Nanobody design against Vibrionaceae YfcL

Target, the YfcL protein from Vibrionaceae (possibly a single domain of it): MIQEYEEKILDLIDAMVETASDDELFASGYLRGHISLAAADCEQEGMDEVATLKARVDESLKSNANELNPSDQVLVRNFWASLQEQAG

Starting nanobody (VHH): DVQLVESGGGLVQPGGSLRLSCAASGDVSSIKFAGWYRQAPGKQRELVATIALGGRTAYADSVKGRFTISRDNAKNTVYLQMNSLRPEDTAVYYCNALILTTSGVVADYWGQGTLVTVSS

Structure prediction before any mutation:
């Protein structure tokens, strides 16, 4: 469930990386890190629902917004939304 | 095949400095994205700093102003300069990289980790 969804997201990111713009490369790499951390937290807590992962990633990006300037925050959020649309 | 090898960890006094290195060896064409993560005993792994191929960086709030991530693309190496170290920085530091291999495969790699201990 979560593991399969995470793999699907990573495959989508991997597929775009060779042709990615600087913005896309940064957003994908940054987002990938937060998804990985959230998935690991879910696994430790015995959670396996994709909806839970998505909520944890949203909370992680909100809680750590200070890592990014405002324009990069928007870029990452838009990219995350796009990946969710592609992955389901 | 690709391997990430971390080095530069060790014991340091509070206020001291260390420089970590993460060298990618093997069939590396480019490092598309890289980062440093850390895990203290009994805690979850956390992001420390990231750097994209174009040089854009992000830092955890807890390390801003003290740590600097950089990269040397010619050496396929990523660095973490750690200044003003505190006991709470004690952790195993892991390198992670999204690497384009010479065969055209893009894959995610992790190093084995290097221990940083900040203690008087």

The site is largely helical. In the starting complex, binder CDR1 and CDR2 cover target V17, F26, G29 and Y30, and binder R56 forms salt bridges with target D23 and D72. CDR3 lies against target D14, V17 and R32, while the framework reaches target L37, D41, N66 and E67.

All structures and outcomes here come from computation, not measurement. Numbering is sequential along each chain and follows no antibody scheme. Substitutions are always in the binder, and each design is built on and compared with the incumbent, the best design so far.

1. With D108I, the binder is predicted to grip the target far worse. In CDR3, D108 forms a salt bridge with target R32. Isoleucine is similar in size but cannot pair with that charge, which may be why the variant has no reliable placement on the target. The starting design remains the incumbent.

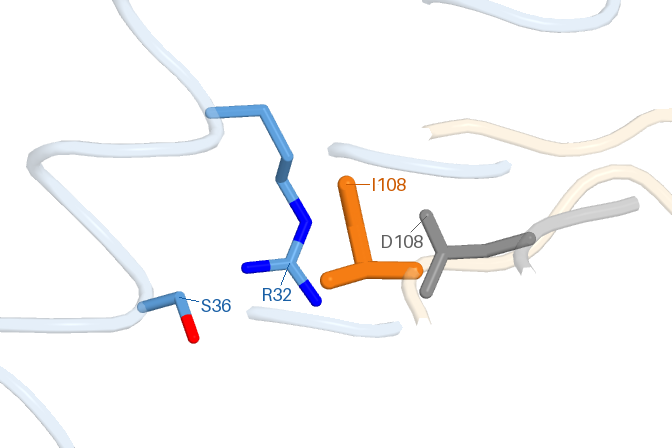
D108I beside target R32 and S36, with the old side chain in gray, the new one in orange and target residues in blue. Only one of the repeated predictions is pictured each time, with dashes for its possible hydrogen bonds; the text counts only contacts that most of the models share.

2. L53G+A58G+D108H is a large predicted regression and is dropped. In the incumbent, CDR2 residue L53 grazes target L25, binder A58 rests on target F26 and Y30, and binder D108 pairs with target R32. The glycines remove nonpolar surface and histidine removes the negative charge. Any of these could matter, but the variant's pose is too uncertain to tell.

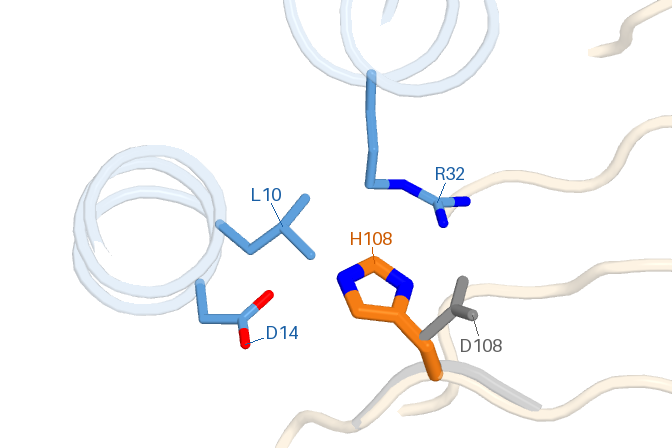
D108H laid onto the earlier design's pose, with target L10, D14 and R32.

3. T50A is expected to strengthen binding greatly. T50 in CDR2 only brushes target Y30, and alanine makes no lasting contact. The gains appear elsewhere: binder K32 now packs against target L25, binder L47 against target Y30, and binder R56 against target D23. A smaller side chain plausibly lets the surrounding surface settle closer. This design becomes the incumbent.

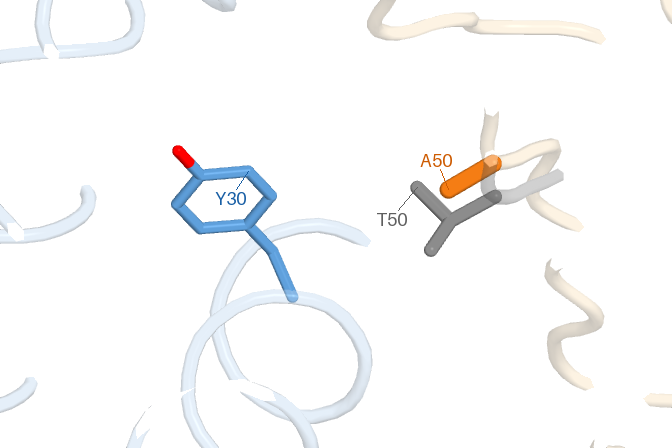
T50A beside target Y30.

4. With T57A, the modelled grip is worse. Threonine and alanine at this CDR2 position both skim target F26, but the neighbouring binder R56 loses its packing against target D23. The effect may be indirect, since the position's own contact hardly changes. T57 stays.

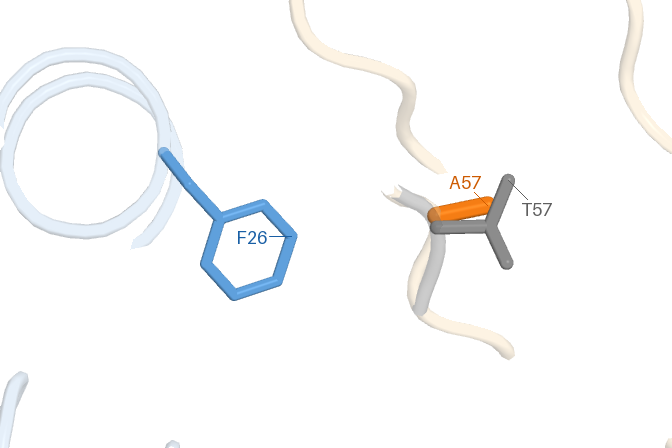
T57A beside target F26.

5. Y59E+V106I+D108G is computed to be a step back from the incumbent. In CDR2, E59 keeps the backbone hydrogen bond to target E67, though it brings one acid near another. In CDR3, I106 retains the contact with target V17 and adds target E18, while G108 gives up the salt bridge and packing with target R32. The lost charge pair is a plausible cause but is not isolated here. None of these substitutions is kept.

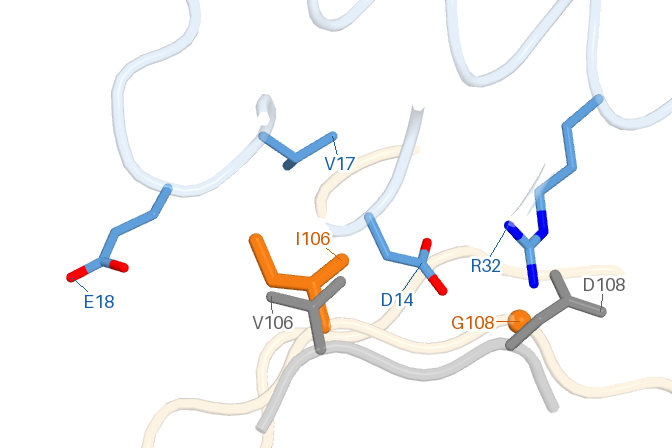
V106I and D108G with target D14, V17, E18 and R32.

6. L100P is predicted to weaken binding and is not carried forward. Neither leucine nor proline at this CDR3 position holds a steady contact with the target. Elsewhere, binder V105 gains packing against target D14, and framework Q44 loses its hydrogen bond to target D41. Proline restricts the backbone, so it may reshape the loop and shift how the binder sits.

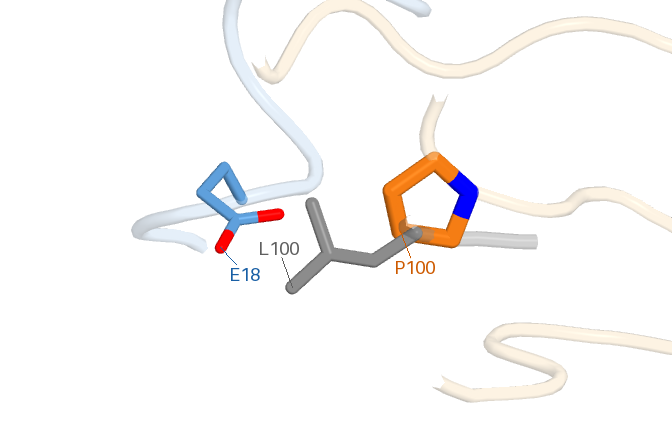
L100P beside target E18.

7. With L100V, the binder is expected to hold the target less well. Valine packs against target E18, where leucine has no persistent partner, so the contacts do not explain the loss. Since proline also fares worse, leucine may suit the conformation of the loop itself. L100 stays.

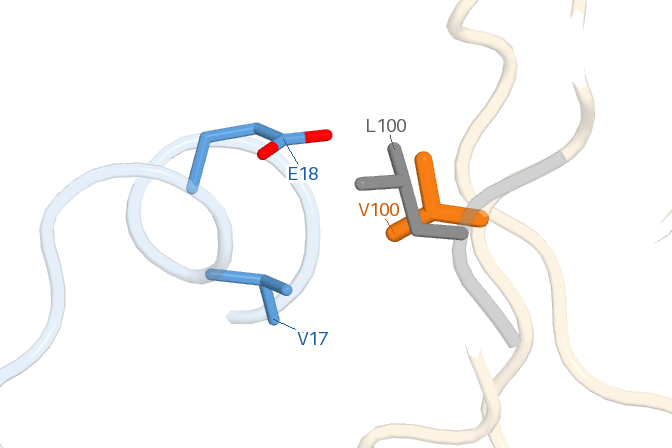
L100V with target V17 and E18.

8. T57G brings essentially no predicted change from the incumbent. Glycine, like threonine, makes only glancing contact with target F26, and binder L47 loses its packing against target Y30. Removing the whole side chain is tolerated, so the result for alanine cannot simply reflect a need for threonine's hydroxyl or bulk. The contacts leave the difference unexplained, and T57 is retained.

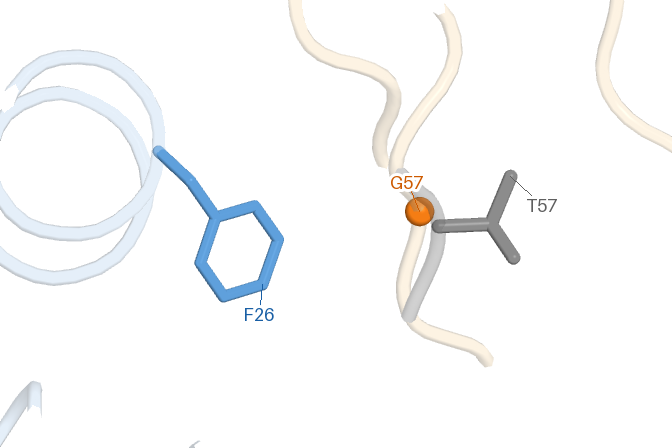
T57G beside target F26.

9. L98Y weakens modelled binding. L98 in CDR3 lightly touches target D14 and V17, whereas tyrosine hydrogen-bonds to target D14 and lies against target V17 and R32. The richer contacts do not account for the outcome. The larger ring may crowd this spot or shield charged groups from water at a cost. The incumbent stands.

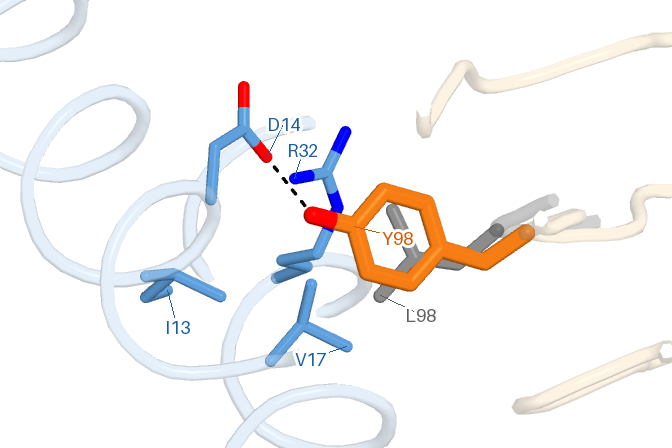
L98Y among target I13, D14, V17 and R32.

10. With L53P+A58S+L100F, the predicted grip is far worse, and no dependable pose emerges. In the incumbent, binder L53 sits against target L25 and binder A58 against target Y30, while binder L100 has no steady partner. Proline could distort CDR2, serine adds polarity at an aromatic contact, and phenylalanine could disturb CDR3. These effects cannot be separated, and the design is dropped.

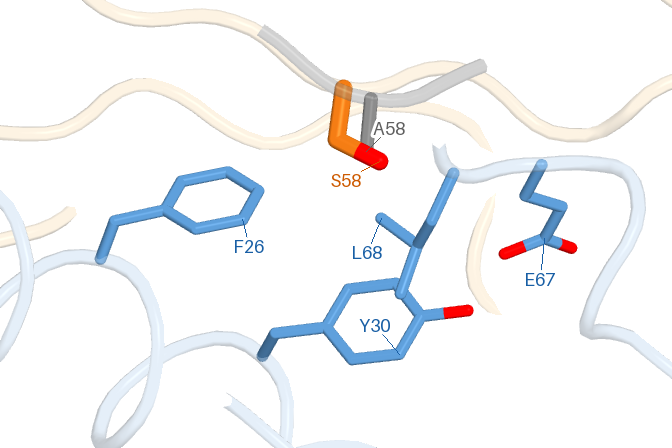
A58S with target F26, Y30, E67 and L68.

11. K32L+A34S+Y59F is a predicted improvement on the incumbent. In CDR1, L32 keeps the contact with target V17 but loses that with target L25, and position 34 has no steady target contact before or after. Binder F59 preserves the backbone hydrogen bond to target E67, which framework L47 now also touches. Leucine may suit the nonpolar valine better than lysine does, but no single substitution can take the credit. All three carry forward.

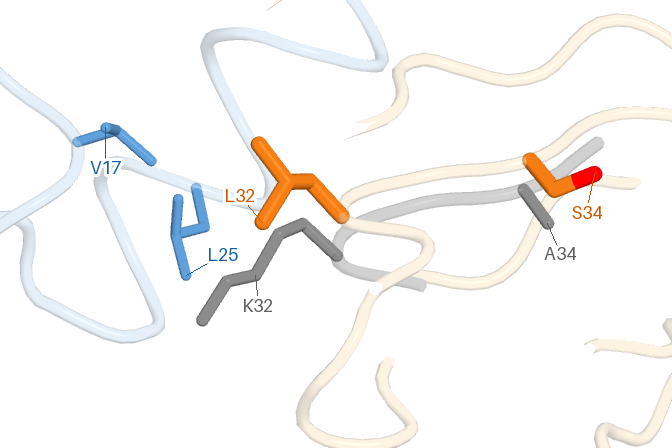
K32L and A34S with target V17 and L25.

12. D108E is expected to leave binding about the same. Glutamate maintains the salt bridge with target R32, and its longer side chain adds packing there and a hydrogen bond to target S36, with no clear benefit. Set beside D108I, this suggests that the negative charge matters more than the exact length. The incumbent keeps D108.

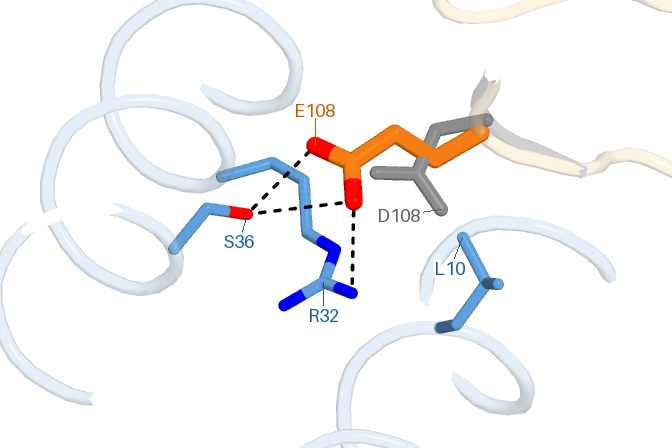
D108E with target L10, R32 and S36.

13. With A52L+V105I+D108E, the computed grip is far worse, and the binder cannot be placed with confidence. In the incumbent, CDR2 residue A52 fits against target F26, CDR3 residue V105 grazes target D14, and binder D108 pairs with target R32. D108E alone is tolerated, which points to the other substitutions or to the combination. One possibility is that leucine is too bulky for the space beside target F26. The design is dropped.

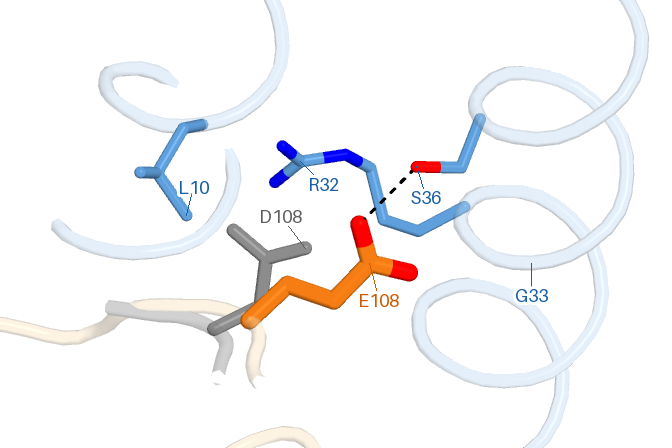
D108E with target L10, R32, G33 and S36.

14. S29F+A50T+F59Y is a large modelled regression and is not kept. Position 29 in CDR1 has no lasting target contact with either residue. Binder T50 again brushes target Y30, and binder Y59 only skims target N66 and E67, losing the backbone hydrogen bond. Tyrosine makes that bond in an earlier incumbent carrying A50, so the restored threonine is a reasonable suspect. This agrees with design 3, although the other substitutions may contribute.

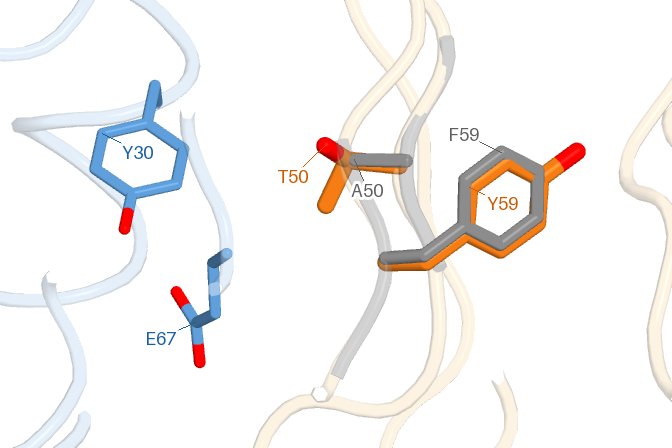
F59Y and A50T with target Y30 and E67.

15. G104N leaves predicted binding essentially unchanged. Glycine and asparagine at this CDR3 position both make only marginal contact with target D14. The position appears to lie at the rim of the interface, where an added amide has room but no firm partner. G104 stays.

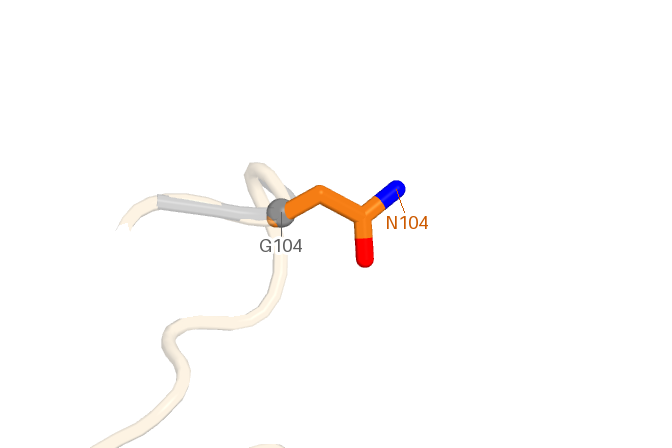
G104N, with no target residue close enough to be drawn.

16. With R56Y+F59I+V106T, the binder is predicted to hold the target less well. Binder Y56 contacts target D22, D23, F26 and D72, with hydrogen bonds to D22 and D72, but lacks arginine's salt bridges. Binder I59 loses the backbone hydrogen bond to target E67, and binder T106 trades packing against target V17 for a further hydrogen bond to target D14. Binder L47, A50 and L53 gain contacts, while binder A58 leaves target Y30 and binder D61 and K64 lose their hold on target N66. The new contacts apparently do not repay the losses, though the cause is not isolated. The incumbent stands.

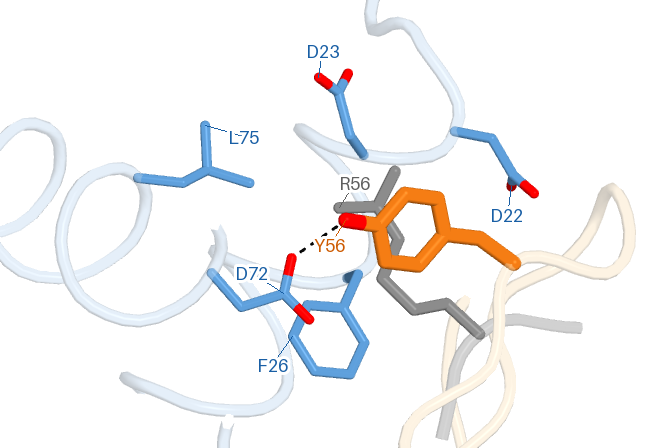
R56Y among target D22, D23, F26, D72 and L75.

17. A107R is a computed improvement and becomes the incumbent. A107 in CDR3 just reaches target L10, and arginine has no steady target contact, so direct contacts do not explain the gain. The target is acidic overall, and long-range attraction to an added positive charge is one possible reason.

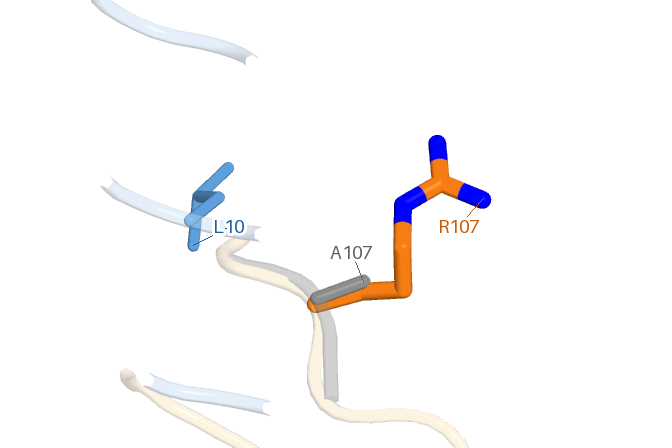
A107R beside target L10.

The best design overall carries K32L+A34S+T50A+Y59F+A107R. It is predicted to bind far better than the starting nanobody, and its interface is modelled with confidence.

Final sequence: DVQLVESGGGLVQPGGSLRLSCAASGDVSSILFSGWYRQAPGKQRELVAAIALGGRTAFADSVKGRFTISRDNAKNTVYLQMNSLRPEDTAVYYCNALILTTSGVVRDYWGQGTLVTVSS

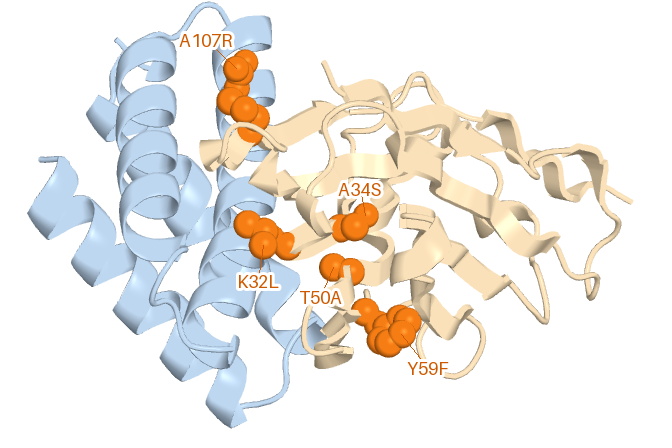
The whole final complex, with the target in pale blue, the binder in pale orange and side chains that differ from the start as orange spheres.

Against this target, the predictions favor a close nonpolar fit around target F26, G29 and Y30. Binder F33 and L47 supply the larger side chains, while A52 and A58 are small. The clearest single gain comes from alanine in place of threonine at binder position 50, which appears to make room for its neighbours. Nearby, the favored design has F59, whose backbone bonds to target E67. Nonpolar binder L32 and V106 cover target V17, although L32, S34 and F59 are supported only as a set.

Around that patch, the predictions favor complementary charges: aspartate or glutamate at binder position 108 for target R32 and, on less direct evidence, arginine at position 56 for target D23 and D72. Arginine at binder position 107 helps without a fixed partner. The framework also carries part of the interface, with binder Y37 and R45 on target L37, binder Q44 on target D41, and binder D61 and K64 on target N66.

The predictions disfavor removing the acid at binder position 108, tyrosine at 98, alanine at 57, and proline or valine at 100. Combinations that alter binder A52, or L53 and A58, also fare poorly. Added contacts alone are a weak guide here, since several designs gain them with no gain in predicted binding.